The target is an SH3b domain-containing protein from Sphingomonadales.

Target sequence: MIRWKFLIPLVALCGMSVPAHAGDDDKVPYWASIDTDLANMRVGPGESYRIAWVYRREHLPVKIVRREGPWRLIEDPDGDKGWMRDLLLSRQRSAIVTGDGLIEMHAEGKAGSPVLWRIEPGVVGLLGNCESGWCGFDVEGHKGFVLSERLWGTGEP

Starting binder: MSRKRYYKGYSGGGNVYKINADAIYEAAKEILKKYGIEDEEAIEALAKAMREAISKYLPDKDKVVAKPVEEEE

All structures and shifts in binding described here were predicted by computation, and none was measured.

## Design 1: R5W

Binder Arg5, in the first strand, only grazed target Arg118. Following R5W, the binder was predicted to bind about as tightly as the starting baseline. The indole merely brushed target Trp117 and Arg118, probably burying too little surface to matter, and the change was not kept.

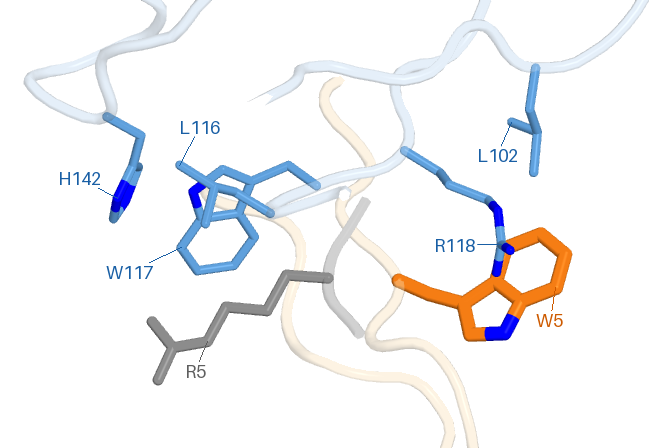
R5W near target Trp117 and Arg118, with the old side chain gray, the new one orange and target residues blue. Each close-up shows one of several predicted models, with close polar atoms joined by dashes; the text follows the consensus of the predictions, so the two can differ.

## Design 2: K8L

Binder Lys8, in the same strand, lay against target Glu120. Compared with the baseline, the binder carrying K8L showed a predicted gain in affinity, and it became the new baseline.

Leu8 settled among target Trp117, Ile119, Val139 and His142 and formed backbone hydrogen bonds with Arg118 and Glu120. These contacts had belonged to binder Tyr7, which now rested on target Glu120. The strand had apparently slipped by one residue, perhaps because leucine suited this largely hydrophobic patch better.

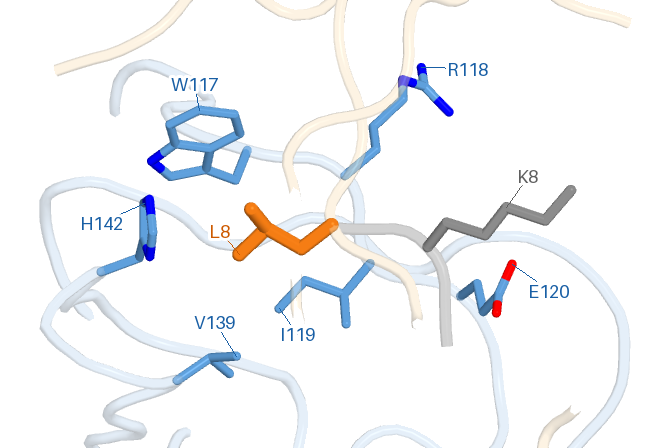
K8L with target Trp117, Ile119, Glu120, Val139 and His142.

## Design 3: D22L + V64F

Binder Asp22, in the first helix, formed a salt bridge with target Arg50 and touched Ala52. Binder Val64, in the third strand, met target Val139 and Glu140. In the prediction, the pair seemed to help binding, and both changes joined the baseline.

Leu22 lay against target Arg50 and Ala52, with a backbone hydrogen bond to the latter, while Phe64 extended its reach to target His142. Added nonpolar contact may have outweighed the lost salt bridge, but neither change was tested alone.

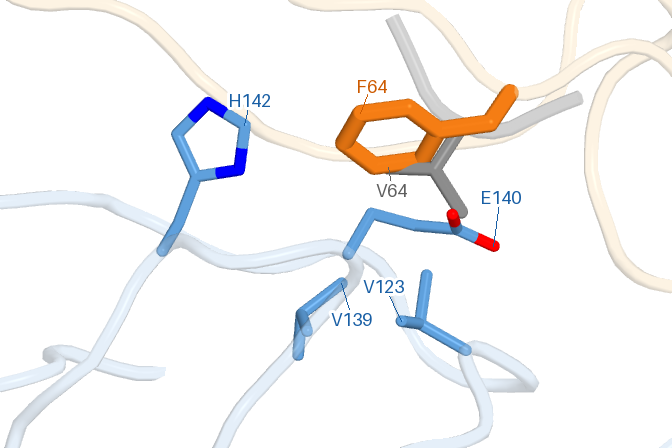
V64F with target Val139, Glu140 and His142.

## Design 4: G14V + S55N + P59D

The binder's loop residue Gly14 skimmed target Glu120 and Pro121. In its second helix, Ser55 grazed target Arg56 and Pro59 rested against it. With all three swapped in, the design ended up a stronger predicted binder and became the baseline.

Asn55 hydrogen-bonded to target Arg56 and Asp59 formed a salt bridge with it, while Val14 had no lasting contact. Polar partners for the positively charged arginine are a plausible explanation, although the credit belongs to the set.

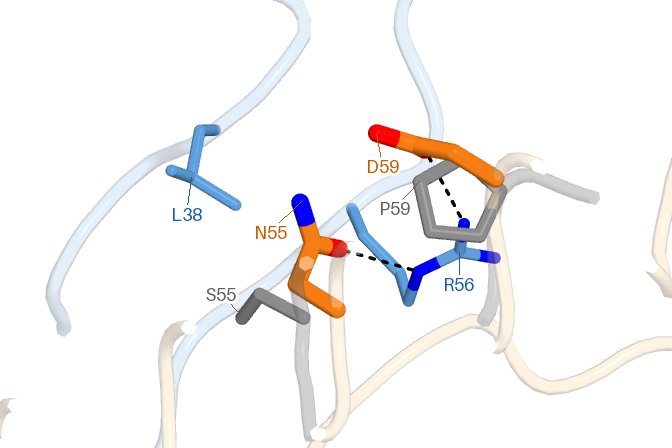
S55N + P59D with target Leu38 and Arg56.

## Design 5: G9K + L58N

Binder Gly9, in the first strand, lightly touched target Glu120 and Val123, and binder Leu58, in the second helix, leaned on target Arg56. With G9K + L58N in place, the binder was predicted to underperform the baseline, so both were dropped.

Lys9 contacted target Glu120 without a salt bridge, and Asn58 still met Arg56. Binder Tyr10 lost its hydrogen bonds to target Arg57 and Glu120. The lysine may have crowded the strand, or asparagine, a poor helix former, may have unsettled the helix.

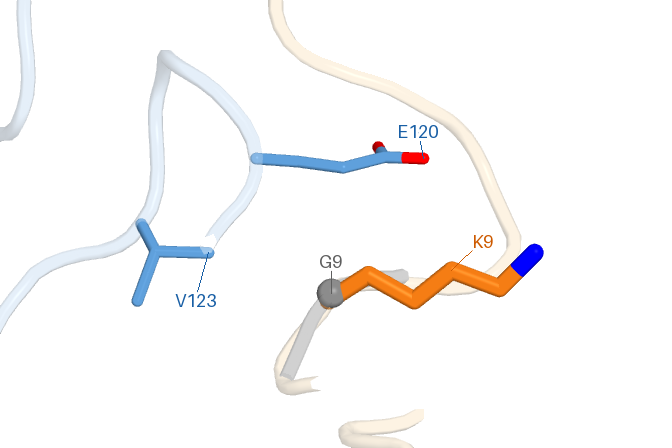
G9K with target Glu120 and Val123.

## Design 6: Y10F + Y17L + F64H

Binder Tyr10 hydrogen-bonded to target Arg57, and binder Phe64 touched target Val139, Glu140 and His142. The binder's loop residue Tyr17 sat among target Tyr55, Arg57, Leu60, Pro77 and Ile96 and hydrogen-bonded to Asp78. Relative to the baseline, predicted affinity was neither clearly raised nor lowered, and the baseline stood.

Phe10 lost the bond to target Arg57, and Leu17 gave up target Tyr55, Pro77 and Asp78. His64, however, gained hydrogen bonds to target Glu140 and the Val124 backbone. Gains and losses may have cancelled.

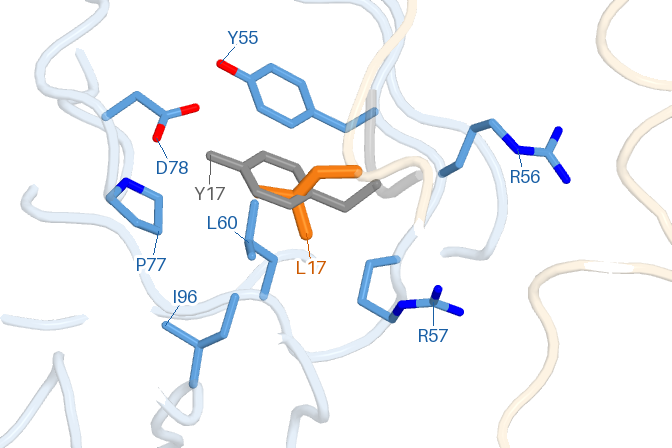
Y17L with target Tyr55, Leu60, Pro77, Asp78 and Ile96.

## Design 7: K18I

Binder Lys18, in the second strand, lay along target Trp53 and Tyr55 and formed salt bridges with Asp76, Asp78 and Asp80. Following K18I, the binder was expected to bind less tightly, and lysine was retained.

Ile18 kept the aromatic contacts but offered the acidic cluster no charge, the likely cause of the loss. Neighboring binder Tyr17 also lost its hold on target Pro77 and the Asp78 backbone.

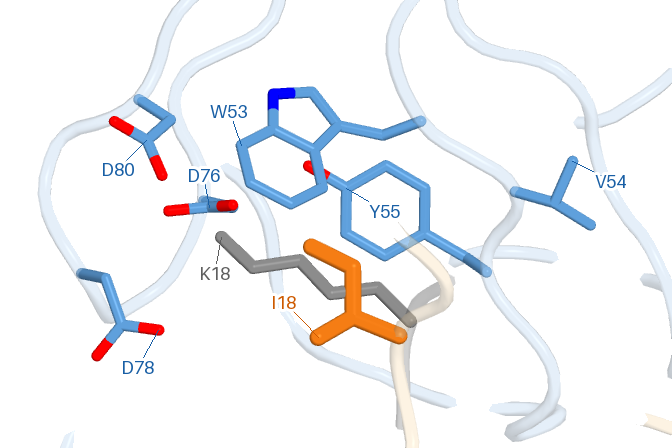
K18I with target Trp53, Tyr55, Asp76, Asp78 and Asp80.

## Design 8: I19Y + N55D

Binder Ile19, in the second strand, paired backbones with target Val54 and touched Arg56, the hydrogen-bond partner of binder Asn55. The binder carrying both changes showed essentially no difference in computed affinity, and neither was adopted.

Tyr19 kept those contacts and added packing against target Val54. Asp55 formed a salt bridge with target Arg56 and touched Leu38. Binder Tyr10 and Asn15 lost hydrogen bonds to target Arg57, possibly offsetting the additions.

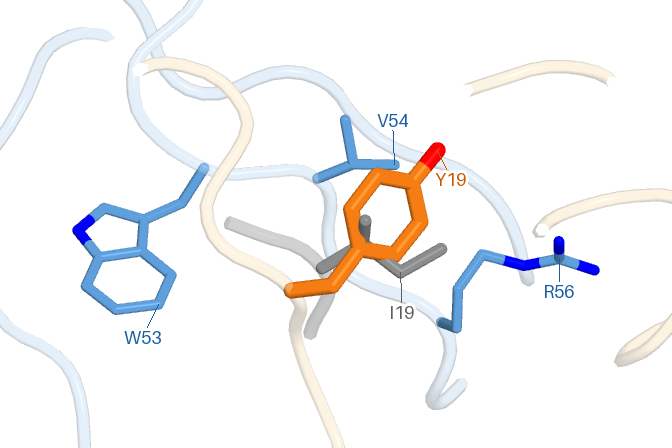
I19Y with target Trp53, Val54 and Arg56.

## Design 9: Y25W

Binder Tyr25, in the first helix, lay against target Arg50 and hydrogen-bonded to it. As modelled, Y25W seemed neutral for binding and was set aside. Trp25 kept the packing without the hydrogen bond, suggesting that this bond contributed little.

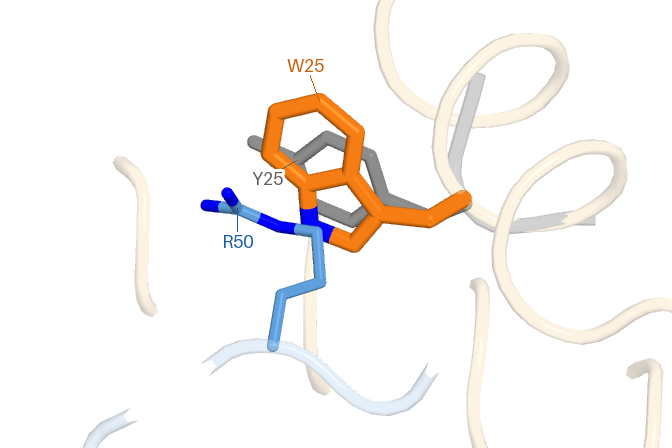
Y25W with target Arg50.

## Design 10: V16E + I19Y

The binder's loop residue Val16 hydrogen-bonded through its backbone to target Arg56 and Arg57, while binder Ile19 met target Val54 and Arg56. With both swapped, the design was predicted to bind much like the baseline, which remained.

Despite its opposite charge, Glu16 only grazed target Arg57. Tyr19 again added packing on target Val54, while binder Tyr10 and Asn15 lost their bonds to target Arg57, in what was perhaps an even trade.

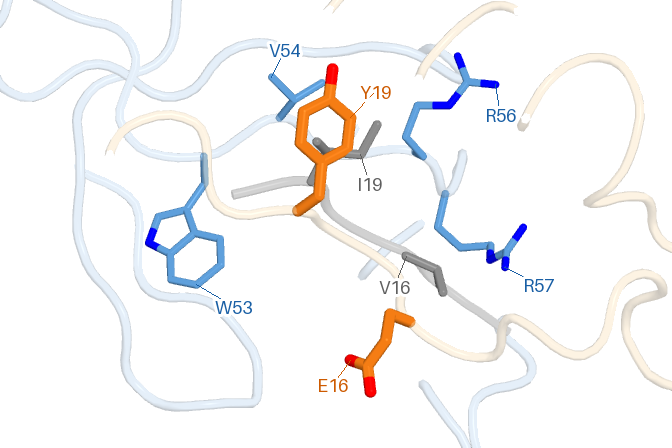
V16E + I19Y with target Val54, Arg56 and Arg57.

## Design 11: I19Y

Here binder Ile19, beside target Val54 and Arg56, was changed alone. With I19Y in place, the binder roughly matched the baseline in predicted binding, and isoleucine stayed. The ring's extra contact with target Val54 again came with lost hydrogen bonds to Arg57. The backbone bond to Val54 survived in every Tyr19 design and may matter more than the choice between these side chains.

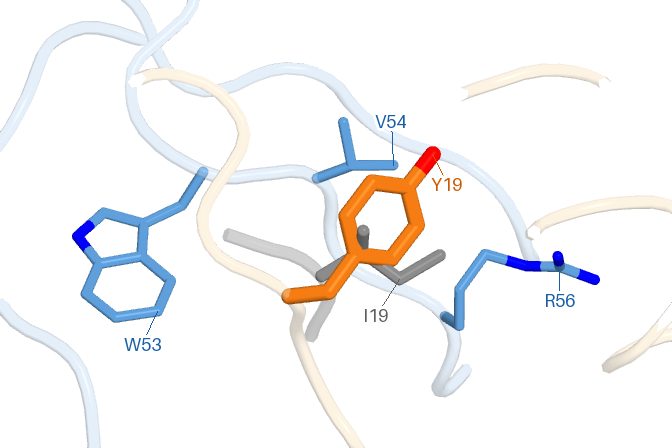
I19Y alone, with target Trp53, Val54 and Arg56.

## Design 12: L22A

Binder Leu22 rested on target Arg50 and Ala52. Predicted affinity was not appreciably raised or lowered by L22A, and leucine stayed. Ala22 lost target Arg50 but kept both the packing and the backbone bond with Ala52. Leucine's bulk therefore seemed dispensable, so the gain in design 3 may have come from Phe64 or from removing the aspartate.

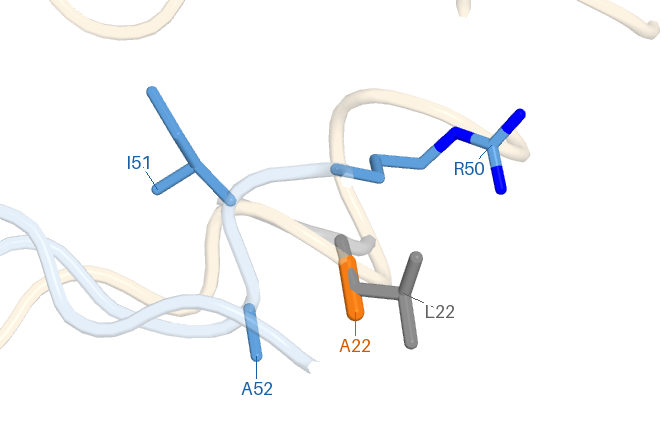
L22A with target Arg50, Ile51 and Ala52.

## Design 13: K67M

Binder Lys67, in the third strand, had no persistent contact with the target. Following K67M, the binder was predicted to hold about as tightly as the baseline, which was kept. Met67 just brushed target Trp117, probably too peripherally to count.

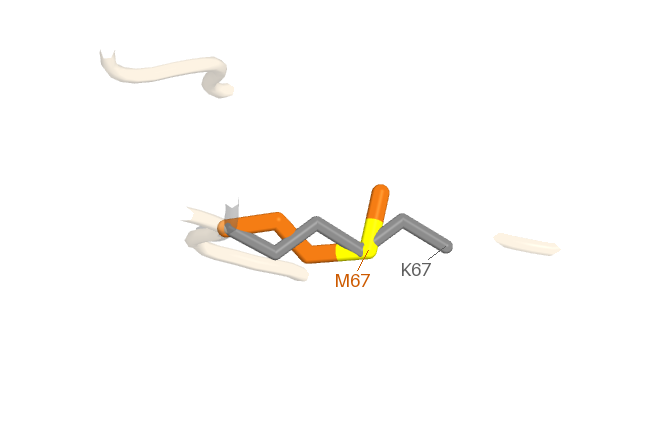
K67M, with no target residue near enough to be drawn.

## Design 14: L8E + Y17F

Binder Leu8 occupied the patch around target Ile119 and Val139, and binder Tyr17 combined ring packing with hydrogen bonds to target Asp78. Compared with the baseline, this design showed a predicted loss of affinity and was discarded.

Glu8 left the patch and lost its backbone pairing, only grazing target Arg118. Phe17 kept most of the ring contacts but not the bonds to target Asp78. The cost of burying a charge makes L8E the likelier cause, especially as design 6 tolerated losing those bonds, though neither change was isolated.

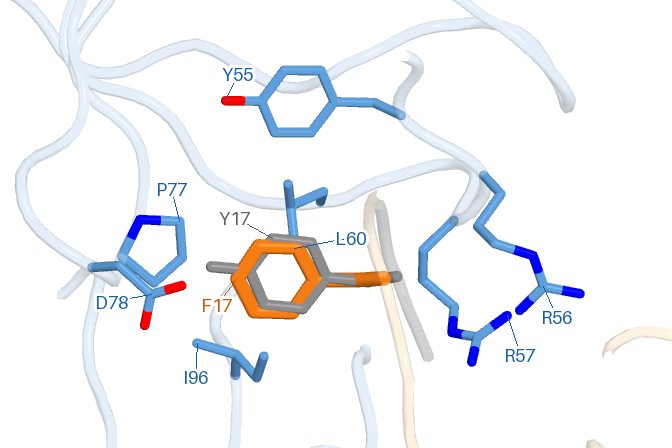
Y17F with target Tyr55, Leu60, Pro77, Asp78 and Ile96.

## Design 15: A21P + L22I + N55D

In the binder's first helix, Ala21 and Leu22 both made backbone hydrogen bonds with target Ala52, while binder Asn55 bonded to target Arg56. In the prediction, these changes seemed to hurt binding, and none was kept.

Pro21 still lay against target Ile51 through Trp53 and added Val54, but both backbone bonds to Ala52 vanished. Ile22 touched only target Arg50, and Asp55 scarcely reached Arg56. Proline has no amide hydrogen to donate, making it a reasonable suspect, although the other changes may have contributed.

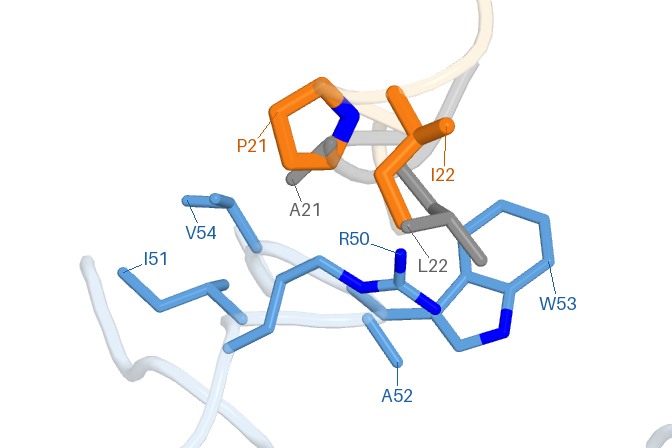
A21P + L22I with target Arg50, Ile51, Ala52, Trp53 and Val54.

## Design 16: L8M + Y25Q

Binder Leu8 contacted target Trp117, Ile119, Val139 and His142, and binder Tyr25 hydrogen-bonded to target Arg50. With both replaced, the binder ended up about level with the baseline in modelled affinity, and the baseline stayed.

Met8 preserved leucine's contacts and also reached target Met105, while Gln25 touched target Arg50 without a hydrogen bond. The patch apparently accepted another flexible hydrophobic side chain.

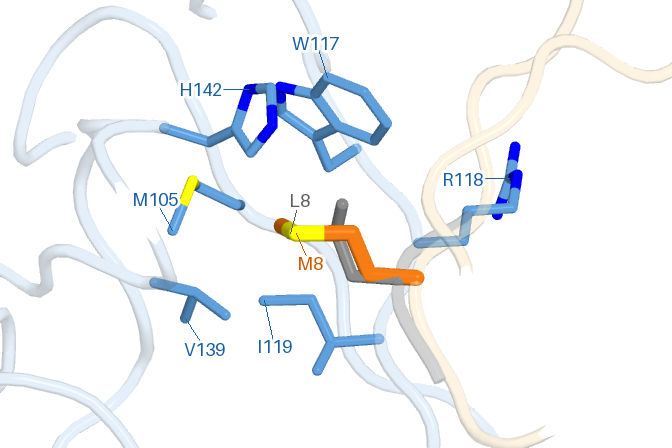
L8M with target Met105, Trp117, Ile119, Val139 and His142.

## What the target wants from a binder

The best overall was design 4, carrying K8L + G14V + D22L + S55N + P59D + V64F. It was predicted to bind far better than the start, with a confidently modelled interface.

Final binder: MSRKRYYLGYSGGVNVYKINALAIYEAAKEILKKYGIEDEEAIEALAKAMREAINKYLDDKDKFVAKPVEEEE

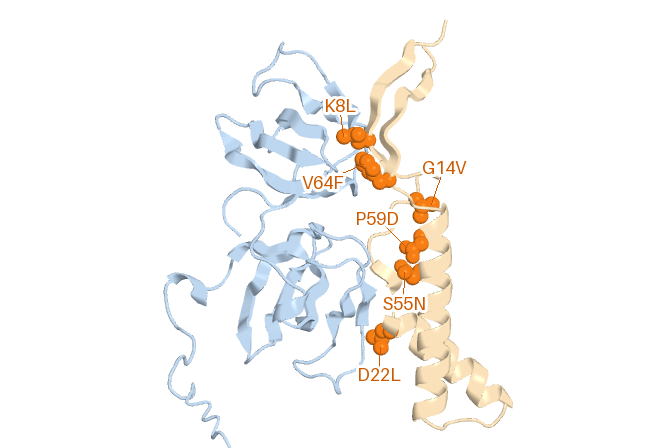
The final complex, with the target pale blue, the binder pale orange and side chains that differ from the start as orange spheres.

The predictions favored leucine or methionine at binder position 8, facing target Trp117, Ile119, Val139 and His142, and a positive charge at position 18, facing target Asp76, Asp78 and Asp80. With support only from combined changes, they also favored binder Phe64 beside target His142, and binder Asn55 and Asp59 around target Arg56.

Backbone hydrogen bonds from binder positions 8, 17, 19, 21 and 22 ran through the favored interface. Positions 5, 19, 22, 25 and 67 tolerated other side chains without predicted benefit. The predictions argued against removing the charge of binder Lys18 and, less directly, against a charge at position 8, proline at position 21 and the G9K + L58N pair.